Reading the interface between a minibinder and a putative sterol carrier protein

The target, a putative sterol carrier protein or one domain of it: MYEPFSEAWAKAYCEALNANEAYRQAAATWEGAIVLAVEADPALGLEEKRGIYLDLHHGQCRGARQASPEDFEQAPYVITADARTWKELTEGVMDPVSALMRGKLKLEKGDMAALAGYMMAALELTNTARQVPTLYPEGL

The starting design, a minibinder of 63 residues: SDNEMLAKFPKQYADIFREFLEMRAKFGEKGIQPILDDIIRRHTKVRDDYYAFLRERDARRAQ

The site is mostly helical. Target Val97, Met101, Met112, Ala116, Met119, Met120 and Leu123 form a nonpolar surface, accompanied by polar Asp95, Ser98, Arg102, Glu124 and Asn127. The binder's first helix lays Tyr13 and Phe17 on this surface, while its second adds Ile40 and salt bridges from Asp37 to target Arg102 and from Arg47 to target Asp95.

All structures and changes in binding described here are computed, not measured.

Problem: What does Thr44Phe, in the binder's second helix, do to the starting design?

Solution: Predicted affinity rises. Threonine only grazes target Ser98, whereas phenylalanine rests against both Ser98 and Asp95. The larger side chain probably fills space that threonine leaves open, and its flat ring can lie against even polar neighbors. This variant becomes the best design so far.

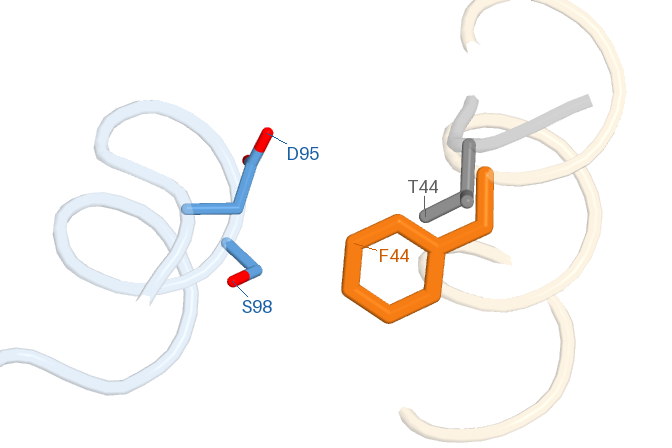
Thr44Phe beside target Asp95 and Ser98, with the old side chain gray, the new one orange and target residues blue. These views use one predicted model apiece and draw its polar contacts as dashes; some don't hold up in repeat predictions, and the text doesn't count them.

Problem: How does Leu36Ile, also in the second helix, compare with the best design so far?

Solution: The two perform about equally in silico. Leucine sits against target Met101, while isoleucine, which branches nearer the backbone, only brushes Met101 and Arg102. The looser fit may be tolerated because the side chain stays nonpolar. Leu36 is kept.

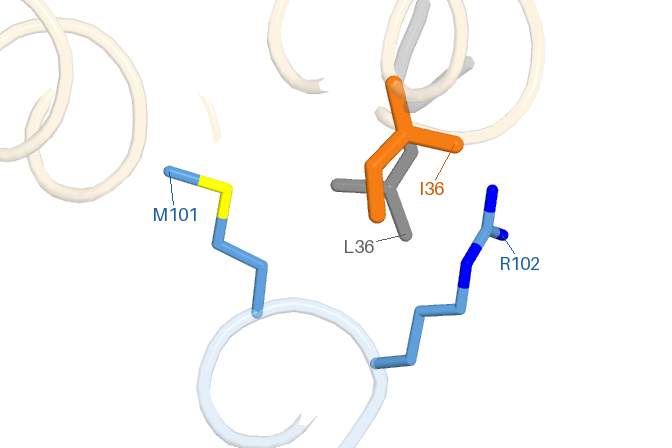
Leu36Ile with target Met101 and Arg102.

Problem: What follows from Phe44Asn, which trades a ring for a small amide?

Solution: The variant is less likely to bind, by the model. Asparagine hardly reaches target Asp95 and Ser98, and binder Pro10 loses contact with target Met120. With both threonine and asparagine trailing phenylalanine, nonpolar bulk seems more useful here than hydrogen-bonding ability. Phe44 stays.

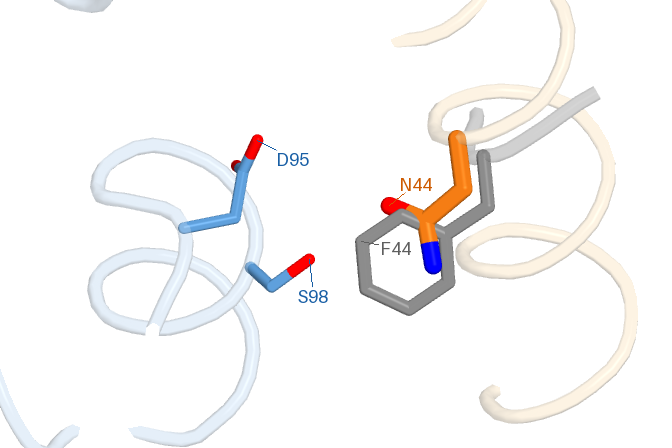
Phe44Asn with target Asp95 and Ser98.

Problem: How does Ile16Leu, in the binder's first helix, fare?

Solution: Predicted affinity holds steady. Isoleucine has only a glancing contact with target Met101, and leucine has no lasting target contact, so there is apparently little to lose. Ile16 remains.

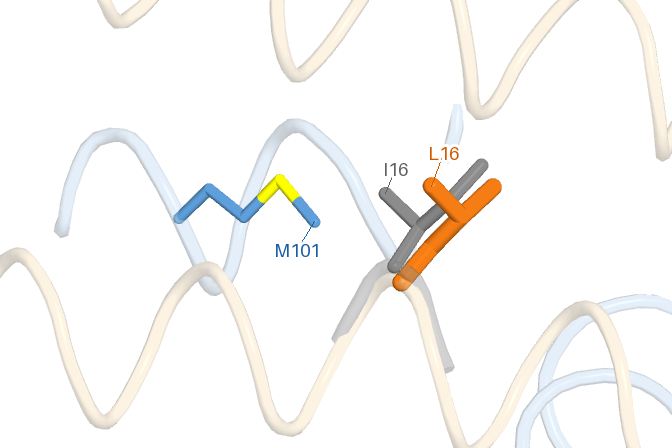
Ile16Leu with target Met101.

Problem: What happens when Leu21Glu puts a negative charge in the first helix?

Solution: The calculation has no clear preference. Leucine lies against target Met112, which glutamate only skims. Contacts from binder Tyr13 to target Leu123 and from binder Arg18 to target Ala116 also lapse. The tolerance suggests a position at the rim, where a charge can stay in water. Leu21 is retained.

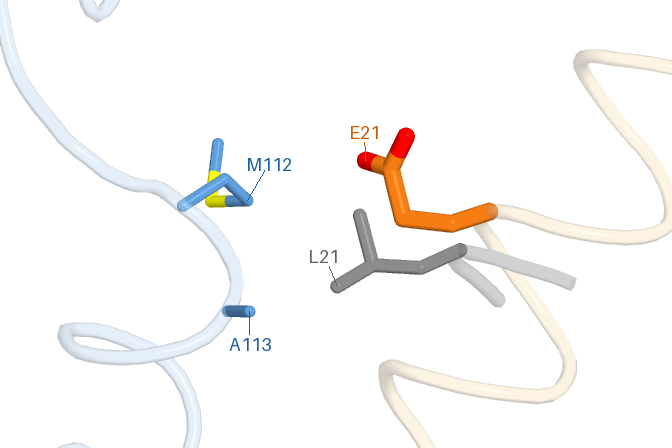
Leu21Glu with target Met112 and Ala113.

Problem: What is the effect of Pro10Trp, a large aromatic mutation in the first helix?

Solution: The variant is about as likely to bind, by the model. Tryptophan keeps proline's contact with target Met120 and extends to target Gln25 and Ala26. Touching more of the target does not by itself improve a design, and the mutation is not carried forward.

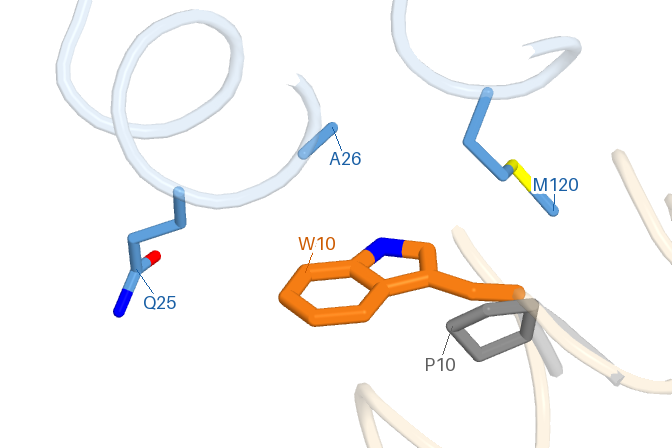
Pro10Trp with target Gln25, Ala26 and Met120.

Problem: How does the design respond to Leu21Tyr?

Solution: Predicted affinity is essentially unchanged. Tyrosine maintains the contact with target Met112 and adds Ala113, while binder Arg18 loses its contact with target Ala116. The gain and loss may offset each other. Leucine stays.

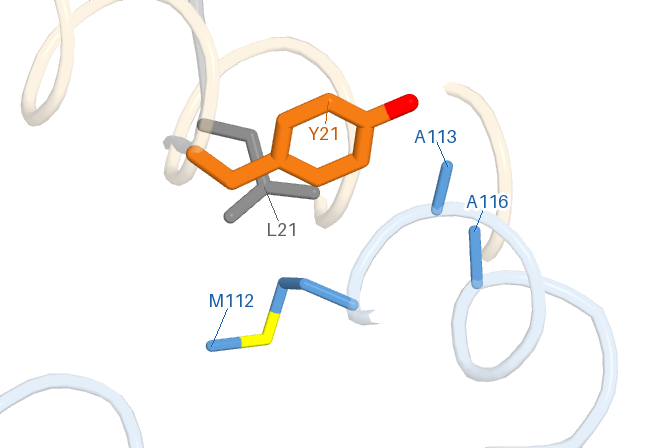
Leu21Tyr with target Met112, Ala113 and Ala116.

Problem: What does Arg18Gln, which removes a positive charge from the first helix, do?

Solution: It performs on a par with the best design so far in silico. Both side chains lean on target Ala116. An alanine methyl group offers no partner for a charge, so the carbon stem of either residue probably suffices. Arg18 is kept.

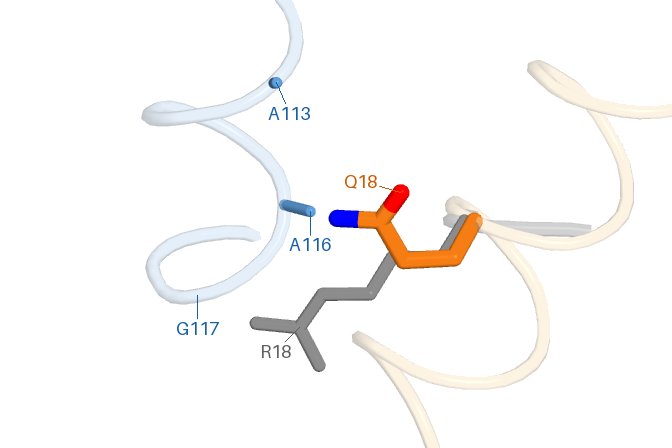
Arg18Gln with target Ala113, Ala116 and Gly117.

Problem: How does His43Phe, an exchange of rings in the second helix, fare?

Solution: It is neither favored nor disfavored by the calculation. Histidine hydrogen-bonds to target Asp95 and lies against Asp95 and Val97. Phenylalanine, lacking ring nitrogens, retains only the Val97 contact. The hydrogen bond may bring little net benefit, since polar groups must shed water to form it. His43 remains.

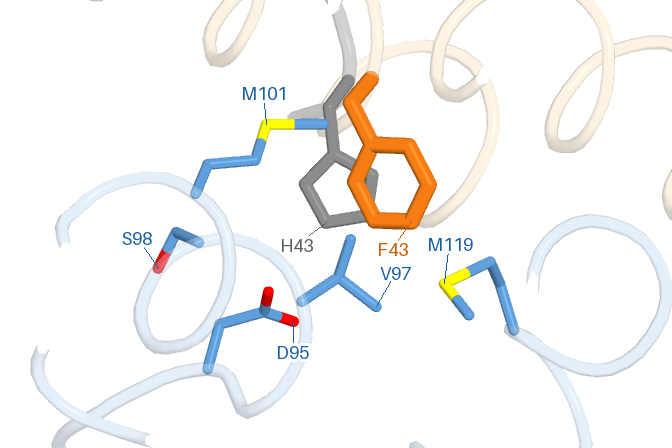
His43Phe with target Asp95, Val97, Ser98, Met101 and Met119.

Problem: What comes of Leu36Asp, in the second helix?

Solution: Predicted affinity falls sharply. Leucine's contact with target Met101 disappears, and aspartate finds no stable partner, even with target Arg102 nearby. New hydrogen bonds from binder Arg24 to the backbone of target Met101 and from binder Arg57 to target Gln25 do not rescue it. Since isoleucine is tolerated with little contact, the likely cost is putting a charge in place of a nonpolar group near methionine. Leu36 stays.

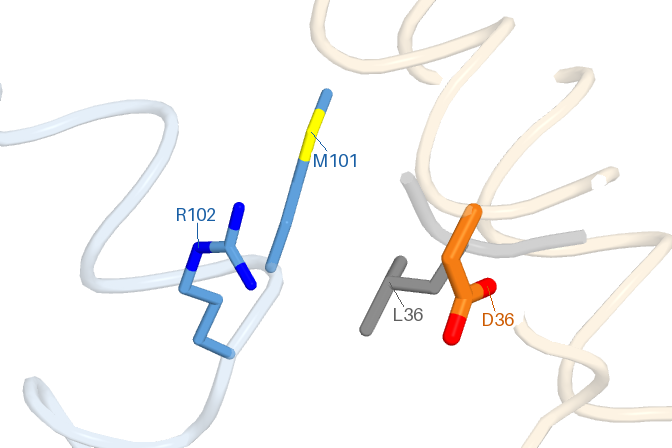
Leu36Asp with target Met101 and Arg102.

Problem: What does the flexible side chain introduced by Leu21Met do?

Solution: Predicted affinity stays about level. Methionine preserves leucine's nonpolar contact with target Met112 and also reaches Ala113. As with tyrosine, the added reach brings no evident benefit, and the mutation is set aside.

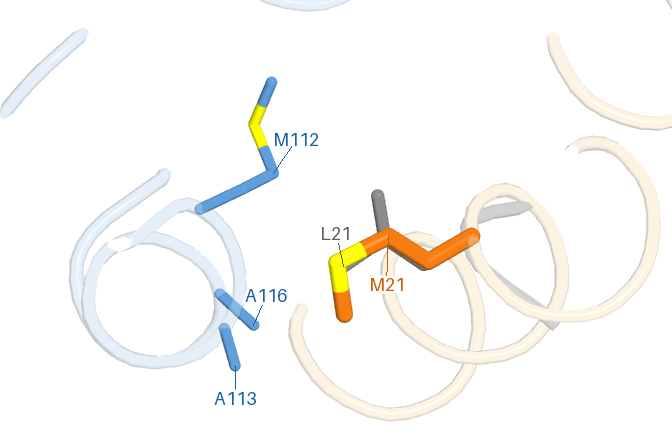
Leu21Met with target Met112, Ala113 and Ala116.

Problem: How does Ala14Ile, in the first helix, compare with the best design so far?

Solution: It underperforms in silico. Alanine lightly touches target Ala116 and Gly117, whereas isoleucine presses against Gly117. Binder Tyr13 gains a contact with target Val97, but binder Arg18 and Ile40 lose theirs with target Ala116 and Ser98, respectively. A plausible reading is that the helices approach closely here and a branched side chain shifts the fit. Ala14 is retained.

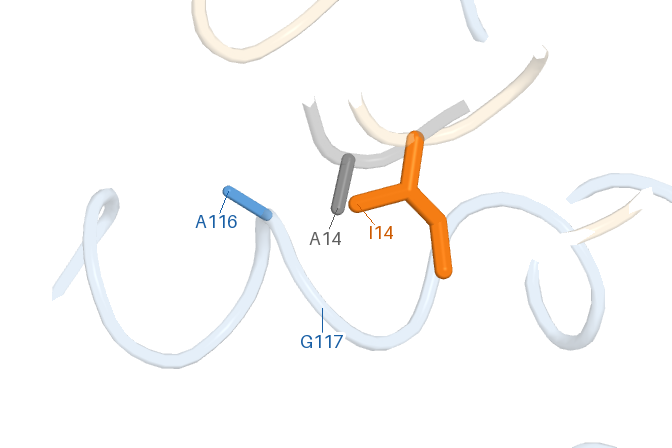
Ala14Ile with target Ala116 and Gly117.

Problem: What happens when Pro10Asn places an amide in the first helix?

Solution: The calculation favors it. Asparagine keeps the contact with target Met120 and adds a hydrogen bond to the backbone of target Gly117, accessible because glycine has no side chain. Neither proline nor tryptophan makes this bond, so it may explain the gain, perhaps with help from a new contact between binder Leu6 and target Met120. Binder Arg57 also bonds to target Gln25, but it does so in several variants that bring no gain. The best design so far now carries Asn10 and Phe44.

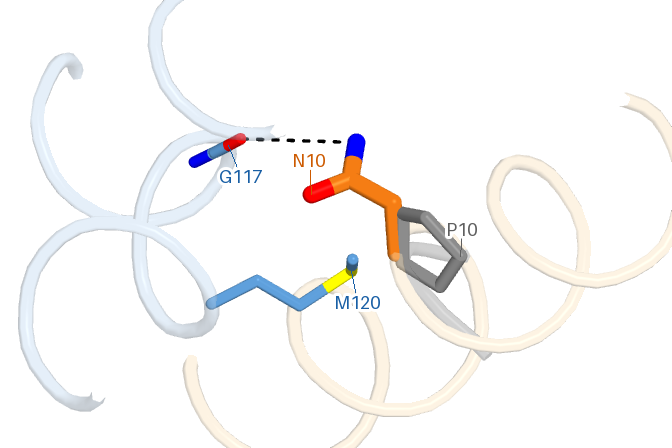
Pro10Asn with target Gly117 and Met120.

Problem: What is the result of Asp37Phe, in the second helix?

Solution: By the model, binding is about as likely as before. Aspartate's salt bridge to target Arg102 is lost, and phenylalanine makes no persistent target contact. The bridge may be worth little, as is common where water competes for the charges. Asp37 is kept.

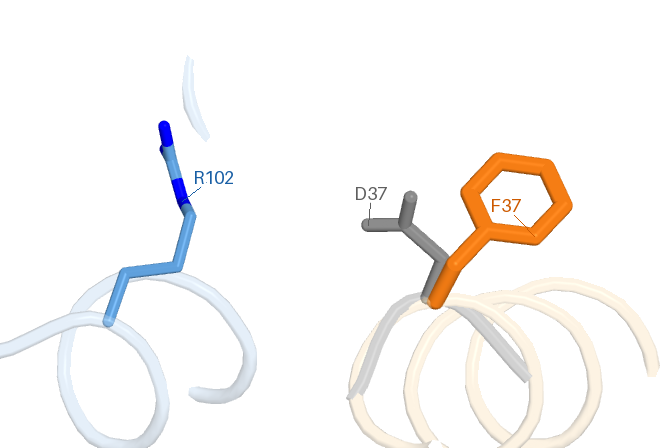
Asp37Phe with target Arg102.

Problem: How does Leu21Phe fare?

Solution: It is disfavored by the calculation. Phenylalanine contacts target Ala113 and Ala116 as well as leucine's partner Met112, so no lost contact explains the result. Crowding near Ala116 is possible, but the similarly sized tyrosine is tolerated, albeit in a design without Asn10. The cause is uncertain, and leucine remains.

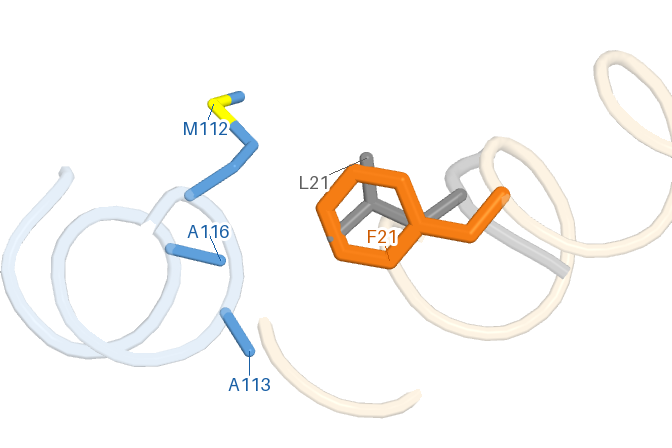
Leu21Phe with target Met112, Ala113 and Ala116.

Problem: What does shortening the same side chain with Leu21Val do?

Solution: Predicted affinity hardly moves. Valine meets target Ala113 instead of Met112, and binder Ala14 settles against target Ala116. Polar links from binder Tyr50, Arg57 and Arg61 to target Glu124, Gln25 and Glu21, respectively, disappear, suggesting that they contribute little. The mutation is not adopted.

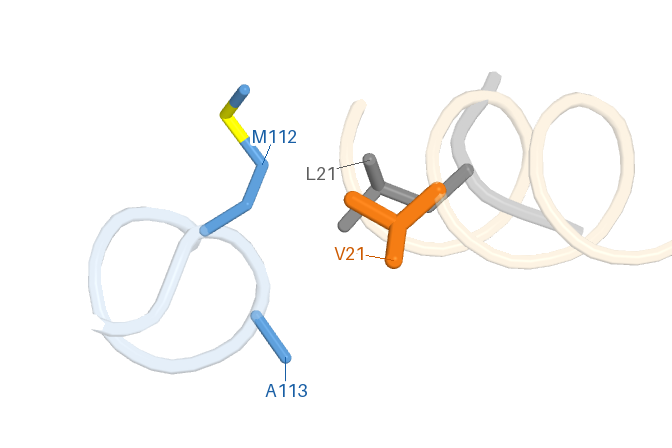
Leu21Val with target Met112 and Ala113.

The best design overall combines Pro10Asn and Thr44Phe. It far outperforms the starting design in silico, and its interface is predicted with confidence.

Its sequence: SDNEMLAKFNKQYADIFREFLEMRAKFGEKGIQPILDDIIRRHFKVRDDYYAFLRERDARRAQ

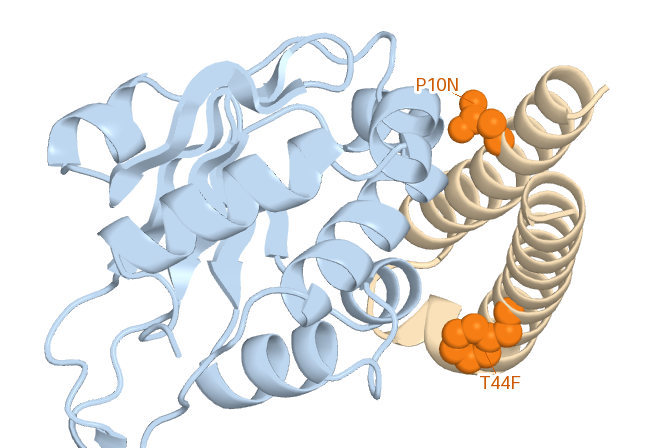
The final complex, with the target pale blue, the binder pale orange and the side chains from Pro10Asn and Thr44Phe as orange spheres.

For this target, the predictions favor a binder that covers the methionine-rich surface with nonpolar side chains. Binder Phe17 lies among target Val97, Leu100, Met101, Met112, Ala116 and Met119. Binder Leu6, Tyr13 and Tyr50 meet target Met120, while binder Phe20, Leu36, Ile39 and Ile40 gather around target Met101. Binder Arg47 pairs with target Asp95. Apart from Leu36, these binder residues are not varied, so their roles rest on the modelled structure alone.

Along the binder, the calculations favor a large nonpolar ring at position 44, a side chain at 10 that can hydrogen-bond to the backbone of target Gly117, a small residue at 14, and leucine or isoleucine at 36. They disfavor a small polar residue at 44, branched bulk at 14, phenylalanine at the otherwise permissive 21 and, most strongly, aspartate at 36. Positions 16, 18, 37 and 43 each accept the one replacement tried with little change in predicted affinity.